# Minibinder design against a Woesearchaeota acyltransferase

A phenylalanine on one of the target's helices stood at the centre of this site, in a hydrophobic patch rimmed by arginines and lysines. The target was an acyltransferase from a Candidatus Woesearchaeota archaeon, possibly a single domain of it, and the binder was a three-helix design of 68 residues.

Target sequence: MNKPIARKHQNVIRVFKNKIICLIARYCISNSLRIFLYRFAGVKIGKNVFIGIETFLDDQFPHLIKIEDNVVISFRAILVVHDMKKVVRPIIIRKNSYIGCSSIILPGIIVGENSFVAAGSVVTKDVLSDTVVAGVPAKFLKKMDKSIR

Starting binder: DDDDEGYVSPDESLEEVYKNDPGSPLAAVLRLVIALAREDGDLTPEEEEAVAAMEAAVAKIEEELRRQ

Modelled complex:
């Protein structure tokens, strides 16, 4: 799990701009445009990434979300890096992972390579590489095959 | 170099939009995003690069529409 980062002063105008850009990205129909807009807002997004419609990426601290190559995030997922205690924890989605629709990734979570988060899961702890997790809270279900595609 | 893993330039990212969504009202959306980006007037170097790419994309789209 990523360590907490002290909440810094934020430029109000920049945060407002980023929130609007993320709103457009969240609801646009084109995946490629969504990816471009999230990158412009500061989300670190690798190559060959899919992010489904209505997925919410934390628009207060978008630069603290990293999505590596070949990740698929299905529709209506939620990735948040901050909590009510005003402490922020980055999220990293490692390469070749799948985030199922309507799943929630909590602050500070690292989703390991080639892992699978089942639809509707609430991920409260790191996901080990090459594993499938499911449920609320998400728990280990089984190992993934290391061969991909 | 060590940051090339996963980096995608604004031009490369926009090229994917063209390729995958040629019928999109992309120029109008990009014009809105450009306007929002220039609202505070203090863009980072990365933002300046992305805005330049968006402006080039808008010009390209509008030129193509004029040929029709």
């Amino acid at each position: 799990m990523n360590k907490p980062i002290a909440r810094k002063h934020q430029n109000v105008i920049r945060v407002f701009k980023n929130k609007i850009i993320c709103l457009i990205a969240r609801y646009c129909i084109s995946n490629s445009l969504r990816i471009f807009l999230y990158r412009f807002a500061g989300v670190k997004i690798g190559k060959n990434v899919f992010i489904g419609i209505e997925t919410f990426l934390d628009d207060q601290f978008p630069h603290l979300i990293k999505i590596e190559d070949n990740v698929v995030i299905s529709f209506r997922a939620i990735l948040v890096v901050h909590d009510m205690k005003k402490v922020v924890r980055p999220i990293i989605i490692r390469k070749n992972s799948y985030i199922g629709c309507s799943s929630i990734i909590l602050p500070g979570i690292i989703v390991g390579e080639n892992s699978f988060v089942a639809a509707g899961s609430v991920v409260t702890k790191d996901v080990l590489s090459d594993t499938v997790v499911a449920g609320v809270p998400a728990k280990f279900l089984k190992k993934m095959d290391k061969s991909i595609r | 170099d060590d940051d090339d893993e996963g980096y995608v330039s604004p031009d490369e990212s926009l090229e994917e939009v063209y390729k995958n969504d040629p019928g999109s009202p992309l120029a109008a959306v990009l014009r809105l995003v450009i306007a929002l980006a220039r609202e505070d007037g203090d863009l980072t170097p990365e933002e300046e690069e992305a805005v330049a790419a968006m402006e080039a994309a808008v010009a390209k789209i509008e030129e193509e529409l004029r040929r029709q």

At the start, the binder's second and third helices surrounded that phenylalanine, Phe40, while its first helix lay against the target's Ser32, Leu33 and Phe36. Each variant was built on the incumbent, the best design up to that point, and compared with it. All structures and outcomes here were computed predictions, plausible but not checked by experiment.

## Variant 1: E5P and E39L

The binder's Glu5, in the N-terminal loop, sat near the like-charged Asp69 of the target, while its Glu39, in helix 2, had no lasting partner. Carrying E5P and E39L, the binder was improved in predicted binding over the starting design and became the incumbent.

Pro5 stayed clear of the target, and Leu39 grazed target Ile13 and Phe16. Binder Tyr7 settled against target Lys44, Ile45 and Lys66, while binder Asp21 lost its packing with target Ser30. Relief of charge repulsion or the added hydrophobic surface may have helped, but neither mutation was tested alone.

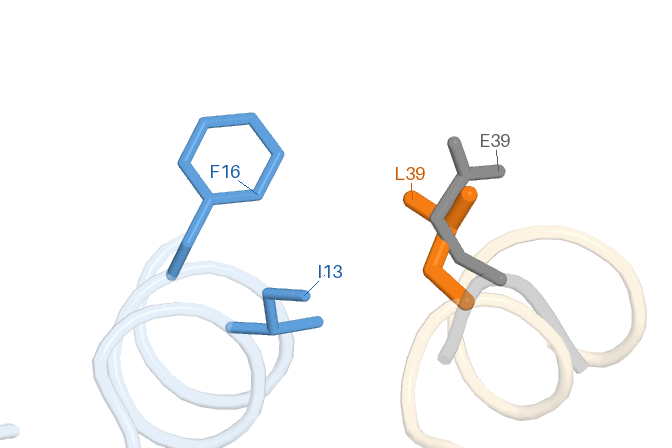
E39L beside target Ile13 and Phe16, with the old side chain in gray, the new one in orange and target residues in blue. The close-ups each come from a single predicted structure, whose polar contacts are dashed; some don't hold up in repeat predictions, and the text doesn't count them.

## Variant 2: L14V

This mutation shortened Leu14 in binder helix 1, which rested on the target's Phe36. The predicted affinity conferred by L14V trailed that of the incumbent, so leucine stayed.

Val14 still reached Phe36, although binder Tyr7 lost its packing against the target. A shorter, beta-branched side chain may have fitted the ring less well in this background.

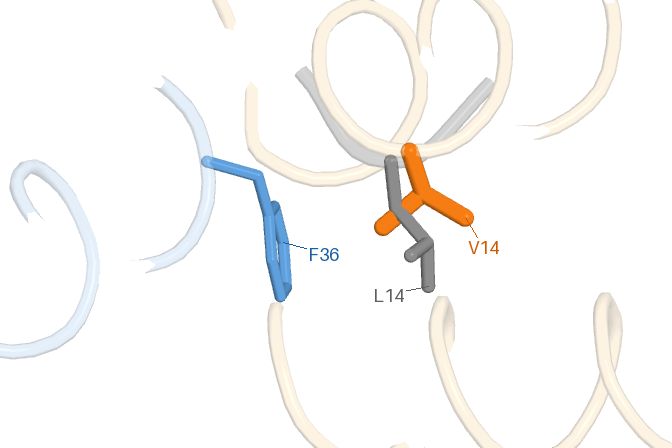
L14V next to the target's Phe36.

## Variant 3: Y7S and A37S

Serines replaced the binder's Tyr7, which lay against target Lys44, Ile45 and Lys66, and its Ala37, which met target Phe40 from helix 2. The variant's modelled affinity sank below the incumbent's, and both mutations were dropped.

Ser7 found no stable partner, Ser37 remained against Phe40, and binder Ser13 lost its hydrogen bond to target Arg39. The cost could have come from removing the tyrosine ring, from placing a hydroxyl in the hydrophobic patch, or from both.

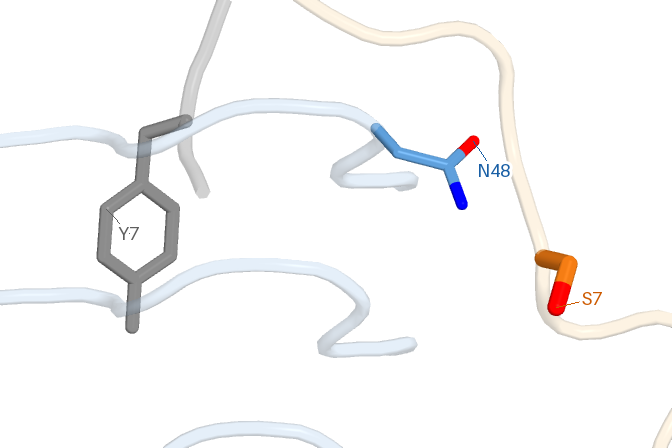
Y7S near target Asn48, with the old binder laid onto the new pose.

## Variant 4: L32F and E46Q

Leu32 in binder helix 2 contacted target Ile24, and Glu46 in helix 3 brushed target Lys44. With L32F and E46Q, the binder was predicted to bind much like the incumbent, which stayed in place.

Phe32 spanned target Ile20 and Ile24, while Gln46 made no consistent contact. Packing disappeared between binder Val29 and target Leu33, and between binder Asp40 and target Arg14. The gains and losses may have cancelled.

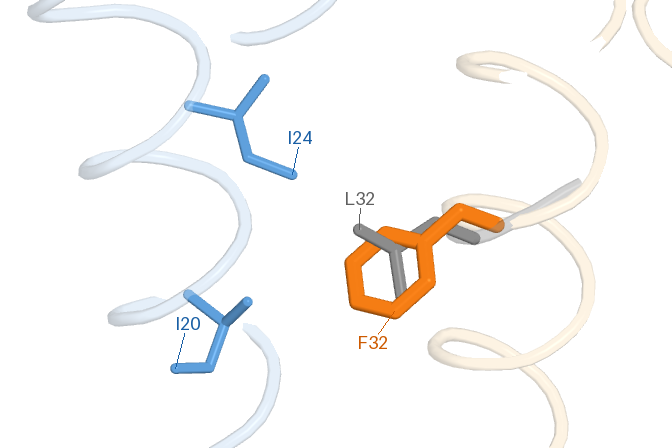
L32F with the target's Ile20 and Ile24.

## Variant 5: V8S

Val8, in the binder's N-terminal loop, nestled against target Arg39 and Lys47, and its backbone formed hydrogen bonds with Arg39 and the backbone of target Ile45. The change to serine made the binder's predicted hold far looser and was discarded.

Ser8 kept none of these interactions, and neighbouring Tyr7 lost its packing too. The binder moved on the site, bringing its Leu36 against target Lys17 and its Leu39 against target Ile13. Valine probably anchored the loop by covering the nonpolar stems of arginine and lysine, which a small polar side chain does poorly.

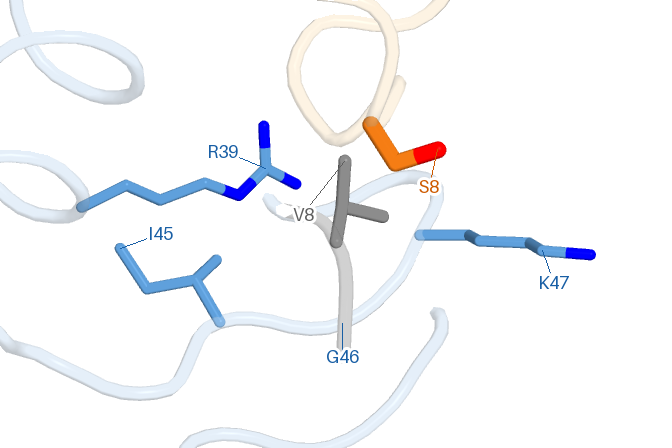
V8S among target Arg39, Ile45, Gly46 and Lys47.

## Variant 6: D1Q

Asp1, at the binder's N-terminus, had no regular contact with the target. Carrying D1Q, the binder was essentially unchanged in predicted binding, and the incumbent was retained.

Gln1 was equally unengaged, suggesting that the charge at this tip mattered little.

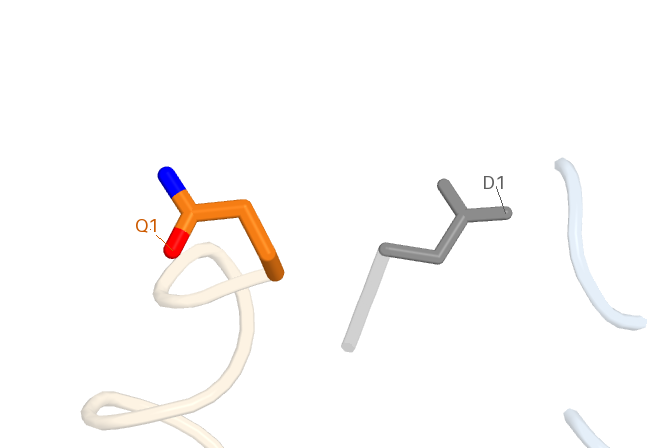
D1Q with the old binder laid onto the new pose and no target residue near enough to draw.

## Variant 7: S24A

Ser24, in binder helix 2, did not engage the target. The computed affinity conferred by S24A exceeded that of the incumbent, and this variant took its place.

Ala24 made no lasting contact either, and binder Tyr7 lost its packing with target Lys44, Ile45 and Lys66, so the contacts did not explain the gain. Alanine's greater helix propensity may have steadied the fold.

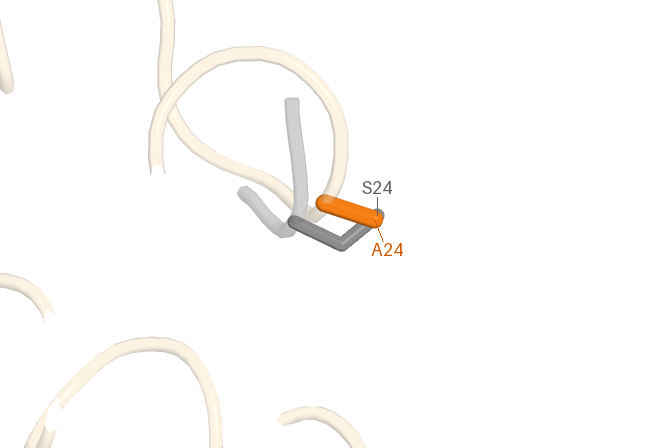
S24A, with no target residue close enough to show.

## Variant 8: L14F

An aromatic ring replaced the binder's Leu14, opposite target Phe36. The L14F variant's predicted affinity sank far below the incumbent's, and it was set aside.

Phe14 still met Phe36. The backbone of binder Val8 gained a hydrogen bond to target Arg39 and binder Leu39 reached target Ile13, but the salt bridge from binder Asp4 to target Lys66 broke. These changes hardly accounted for so large a drop, though the ring may have been too bulky for the space.

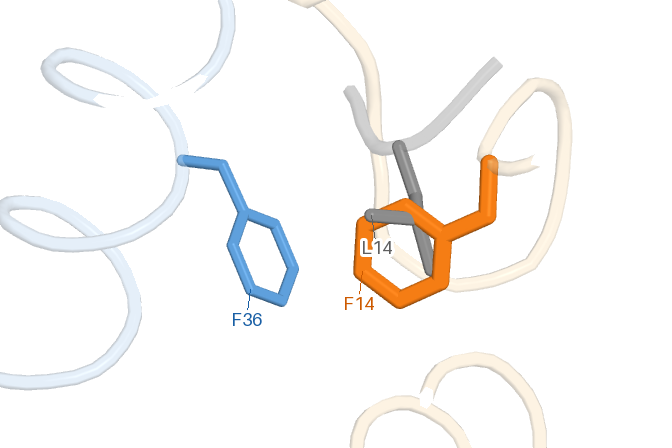
L14F beside the target's Phe36.

## Variant 9: Y7E and V17I

By now the binder's Tyr7 only skimmed target Lys47, while Val17 in helix 1 sat on target Ser32 and Leu33. With Y7E and V17I, the binder was expected to bind more loosely than the incumbent, so neither was kept.

Glu7 also just skimmed Lys47, forming no salt bridge. Ile17 extended its reach to target Phe36, and binder Asp4 lost its pairing with target Lys66. Either extra charge in an already acidic loop or crowding at position 17 could have been responsible.

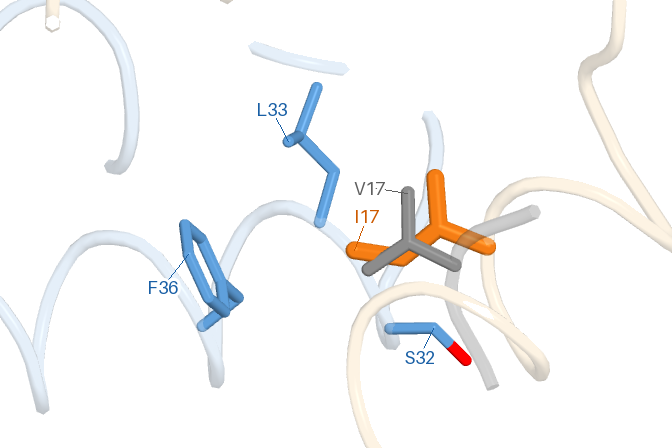
V17I with target Ser32, Leu33 and Phe36.

## Variant 10: V29T

Val29, in binder helix 2, made only glancing contact with target Ile24 and Leu33. The change to threonine left the modelled hold neither clearly tighter nor looser and was not adopted.

Thr29 touched the same residues just as lightly. Its shape resembles valine's, and so marginal a contact could probably accommodate a hydroxyl.

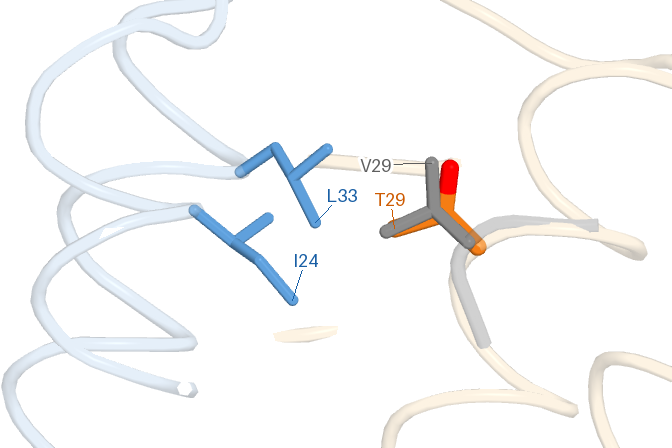
V29T near the target's Ile24 and Leu33.

## Variant 11: A37L

This mutation enlarged the binder's Ala37, whose methyl group lay against target Phe40. Carrying A37L, the binder was severely impaired in predicted binding, and the incumbent stood.

The variant could not be placed reliably on the target, so its contacts were unknown. Helix 2 probably passed too close to Phe40 to leave room for leucine.

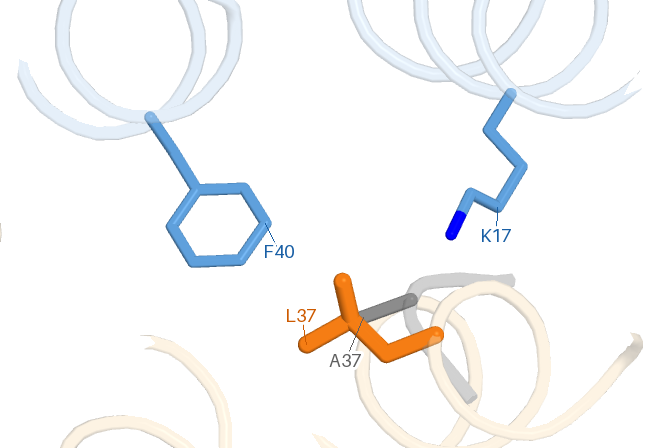
A37L with target Lys17 and Phe40.

## Variant 12: L14P

Proline replaced the binder's Leu14, the helix 1 partner of target Phe36. The predicted affinity conferred by L14P trailed the incumbent's by a wide margin, and it was rejected.

Pro14 no longer engaged the target, and the binder changed position. Its Val8 came away from target Arg39 and Lys47, and its Asp4 lost the salt bridge to target Lys66. Proline lacks a backbone amide hydrogen and likely distorted the helix, displacing the preceding loop.

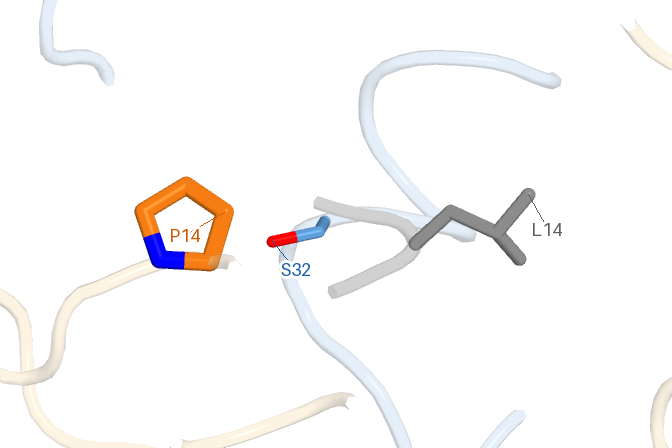
L14P near target Ser32, with the old binder laid onto the new pose.

## Variant 13: V17A

The binder's Val17, resting on target Ser32 and Leu33, was trimmed to alanine. The variant's computed affinity fell below the incumbent's, so valine remained.

Ala17 kept the same partners, and binder Ser13 gained contact with target Phe36. A lone methyl group presumably buried less of this surface than valine had.

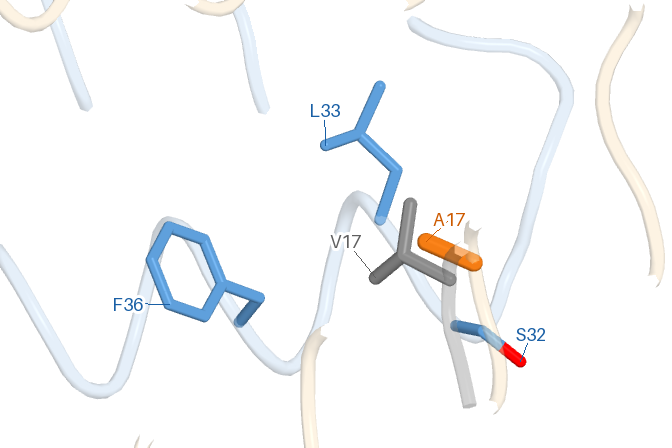
V17A beside target Ser32, Leu33 and Phe36.

## Variant 14: M54V

Met54, in binder helix 3, lay across target Phe36 and Phe40. With M54V, the binder was predicted to bind far more loosely than the incumbent, and the mutation was dropped.

No trustworthy bound arrangement emerged. Methionine's long, flexible chain suits aromatic surfaces, and valine was probably too short to bridge the rings.

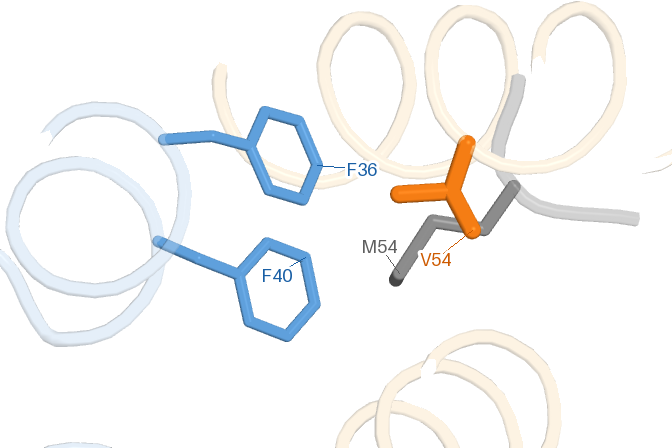
M54V with the target's Phe36 and Phe40.

## Variant 15: P10L

Pro10, at the start of binder helix 1, only brushed target Phe36. The change to leucine made the predicted hold tighter, and this variant became the incumbent.

Leu10 lay against target Arg39 and Phe40. The binder also gained packing from Ser13 to target Phe36 and from Val29 to target Leu33, plus a hydrogen bond from Asp42 to target Asn11. Its Glu47 lost a salt bridge to target Lys17, but fuller burial of the hydrophobic patch plausibly outweighed that.

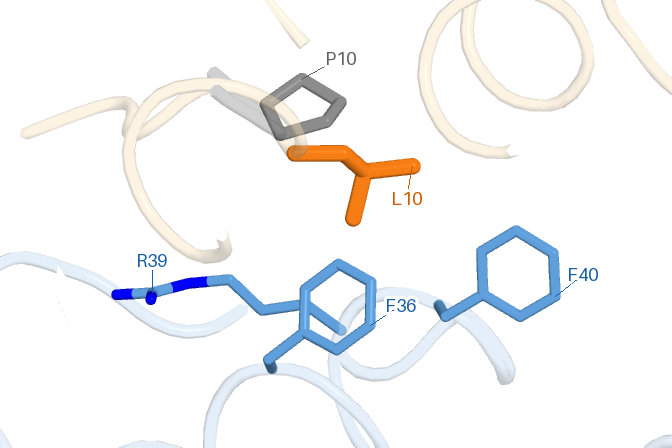
P10L among target Phe36, Arg39 and Phe40.

## Variant 16: S13D

Ser13, in binder helix 1, was tucked against target Phe36 and Arg39 and hydrogen-bonded to the arginine. Carrying S13D, the binder was greatly impaired in predicted binding relative to the incumbent, so serine stayed.

Asp13 kept the packing and formed a salt bridge with Arg39 and a hydrogen bond to the Phe36 backbone. Target Lys17 regained its salt bridge with binder Glu47 but lost its packing with binder Asp40, and binder Asp42 lost its bond to target Asn11. The contacts alone did not explain the drop. Stripping water from a carboxylate beside the hydrophobic patch may have cost more than the salt bridge repaid.

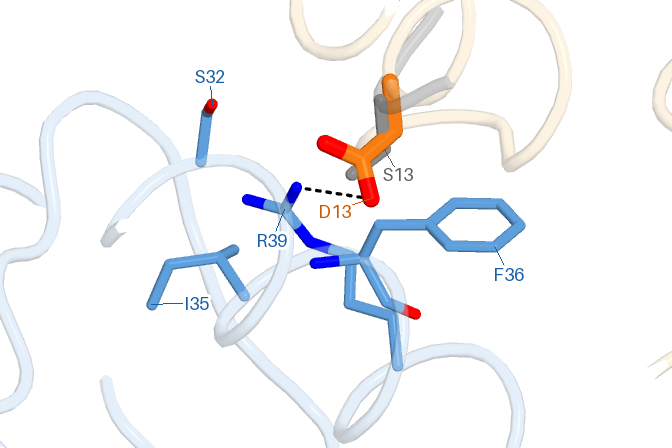
S13D with target Ser32, Ile35, Phe36 and Arg39.

## Variant 17: L14V and E47Q

The binder's Leu14 contacted target Phe36, while Glu47 in helix 3 paired with target Arg14 and leaned on target Phe40. The predicted affinity conferred by L14V and E47Q roughly equalled that of the incumbent, which was retained.

Val14 stayed on Phe36. Gln47 remained against Phe40 and traded the salt bridge for a hydrogen bond to that residue's backbone. Binder Ser13 lost its packing with target Arg39, and binder Asp42 its bond to target Asn11. Since L14V alone had been unfavourable in variant 2, either E47Q or the mutations adopted since then may have offset it.

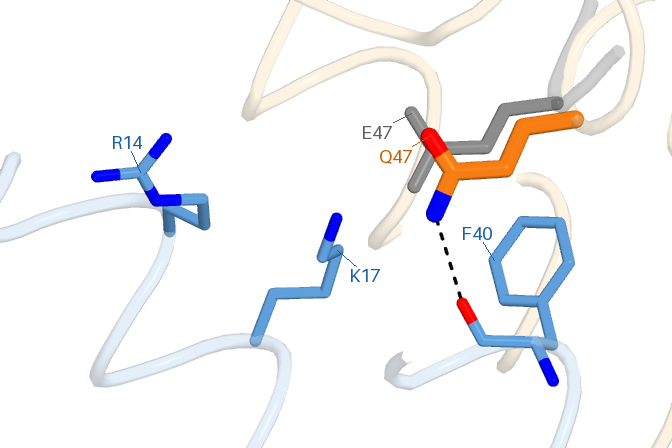
E47Q beside target Arg14, Lys17 and Phe40.

## The final design

The best design overall was variant 15, carrying E5P, P10L, S24A and E39L. Its predicted binding was far better than that of the starting design, and its interface was modelled with confidence.

Final binder: DDDDPGYVSLDESLEEVYKNDPGAPLAAVLRLVIALARLDGDLTPEEEEAVAAMEAAVAKIEEELRRQ

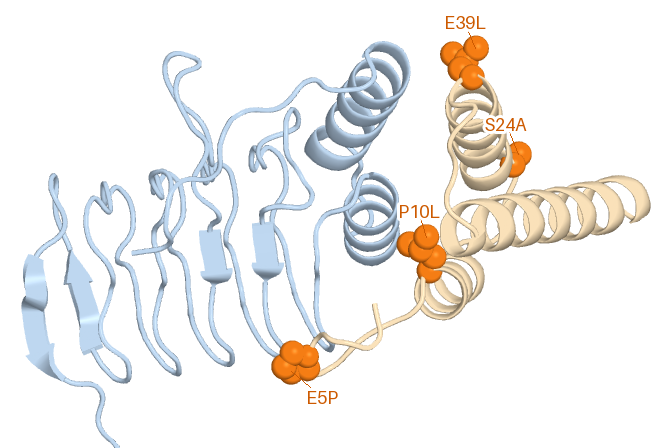
The final complex, with the target in pale blue, the binder in pale orange and side chains that differ from the start as orange spheres.

## What this target wants from a binder

The predictions favoured closely fitted nonpolar side chains around the target's Phe36 and Phe40. On the binder, that meant leucine at 10 and 14, a long, flexible methionine at 54 and a small alanine at 37. Valine suited position 17, over target Ser32 and Leu33, and position 8, against target Arg39 and Lys47. Binder Val33, Ala50 and Val51 also lined Phe40 but were never varied.

At the basic rim, binder Asp4 paired with target Lys66, Asp40 with target Arg14 and Lys17, and Glu47 with Arg14, although no variant isolated their value. Position 13 favoured a small, neutral hydrogen-bonding residue over an acid, even beside an arginine. Away from the interface, alanine was preferred to serine at 24, while positions 1 and 29 tolerated the mutations tried.

The predictions argued against added bulk at binder positions 14 and 37, proline at 14, shorter side chains at 8, 17 and 54, and negative charge at 13. Extra contacts alone were a poor guide, and size and chemistry that matched the surface appeared to matter more.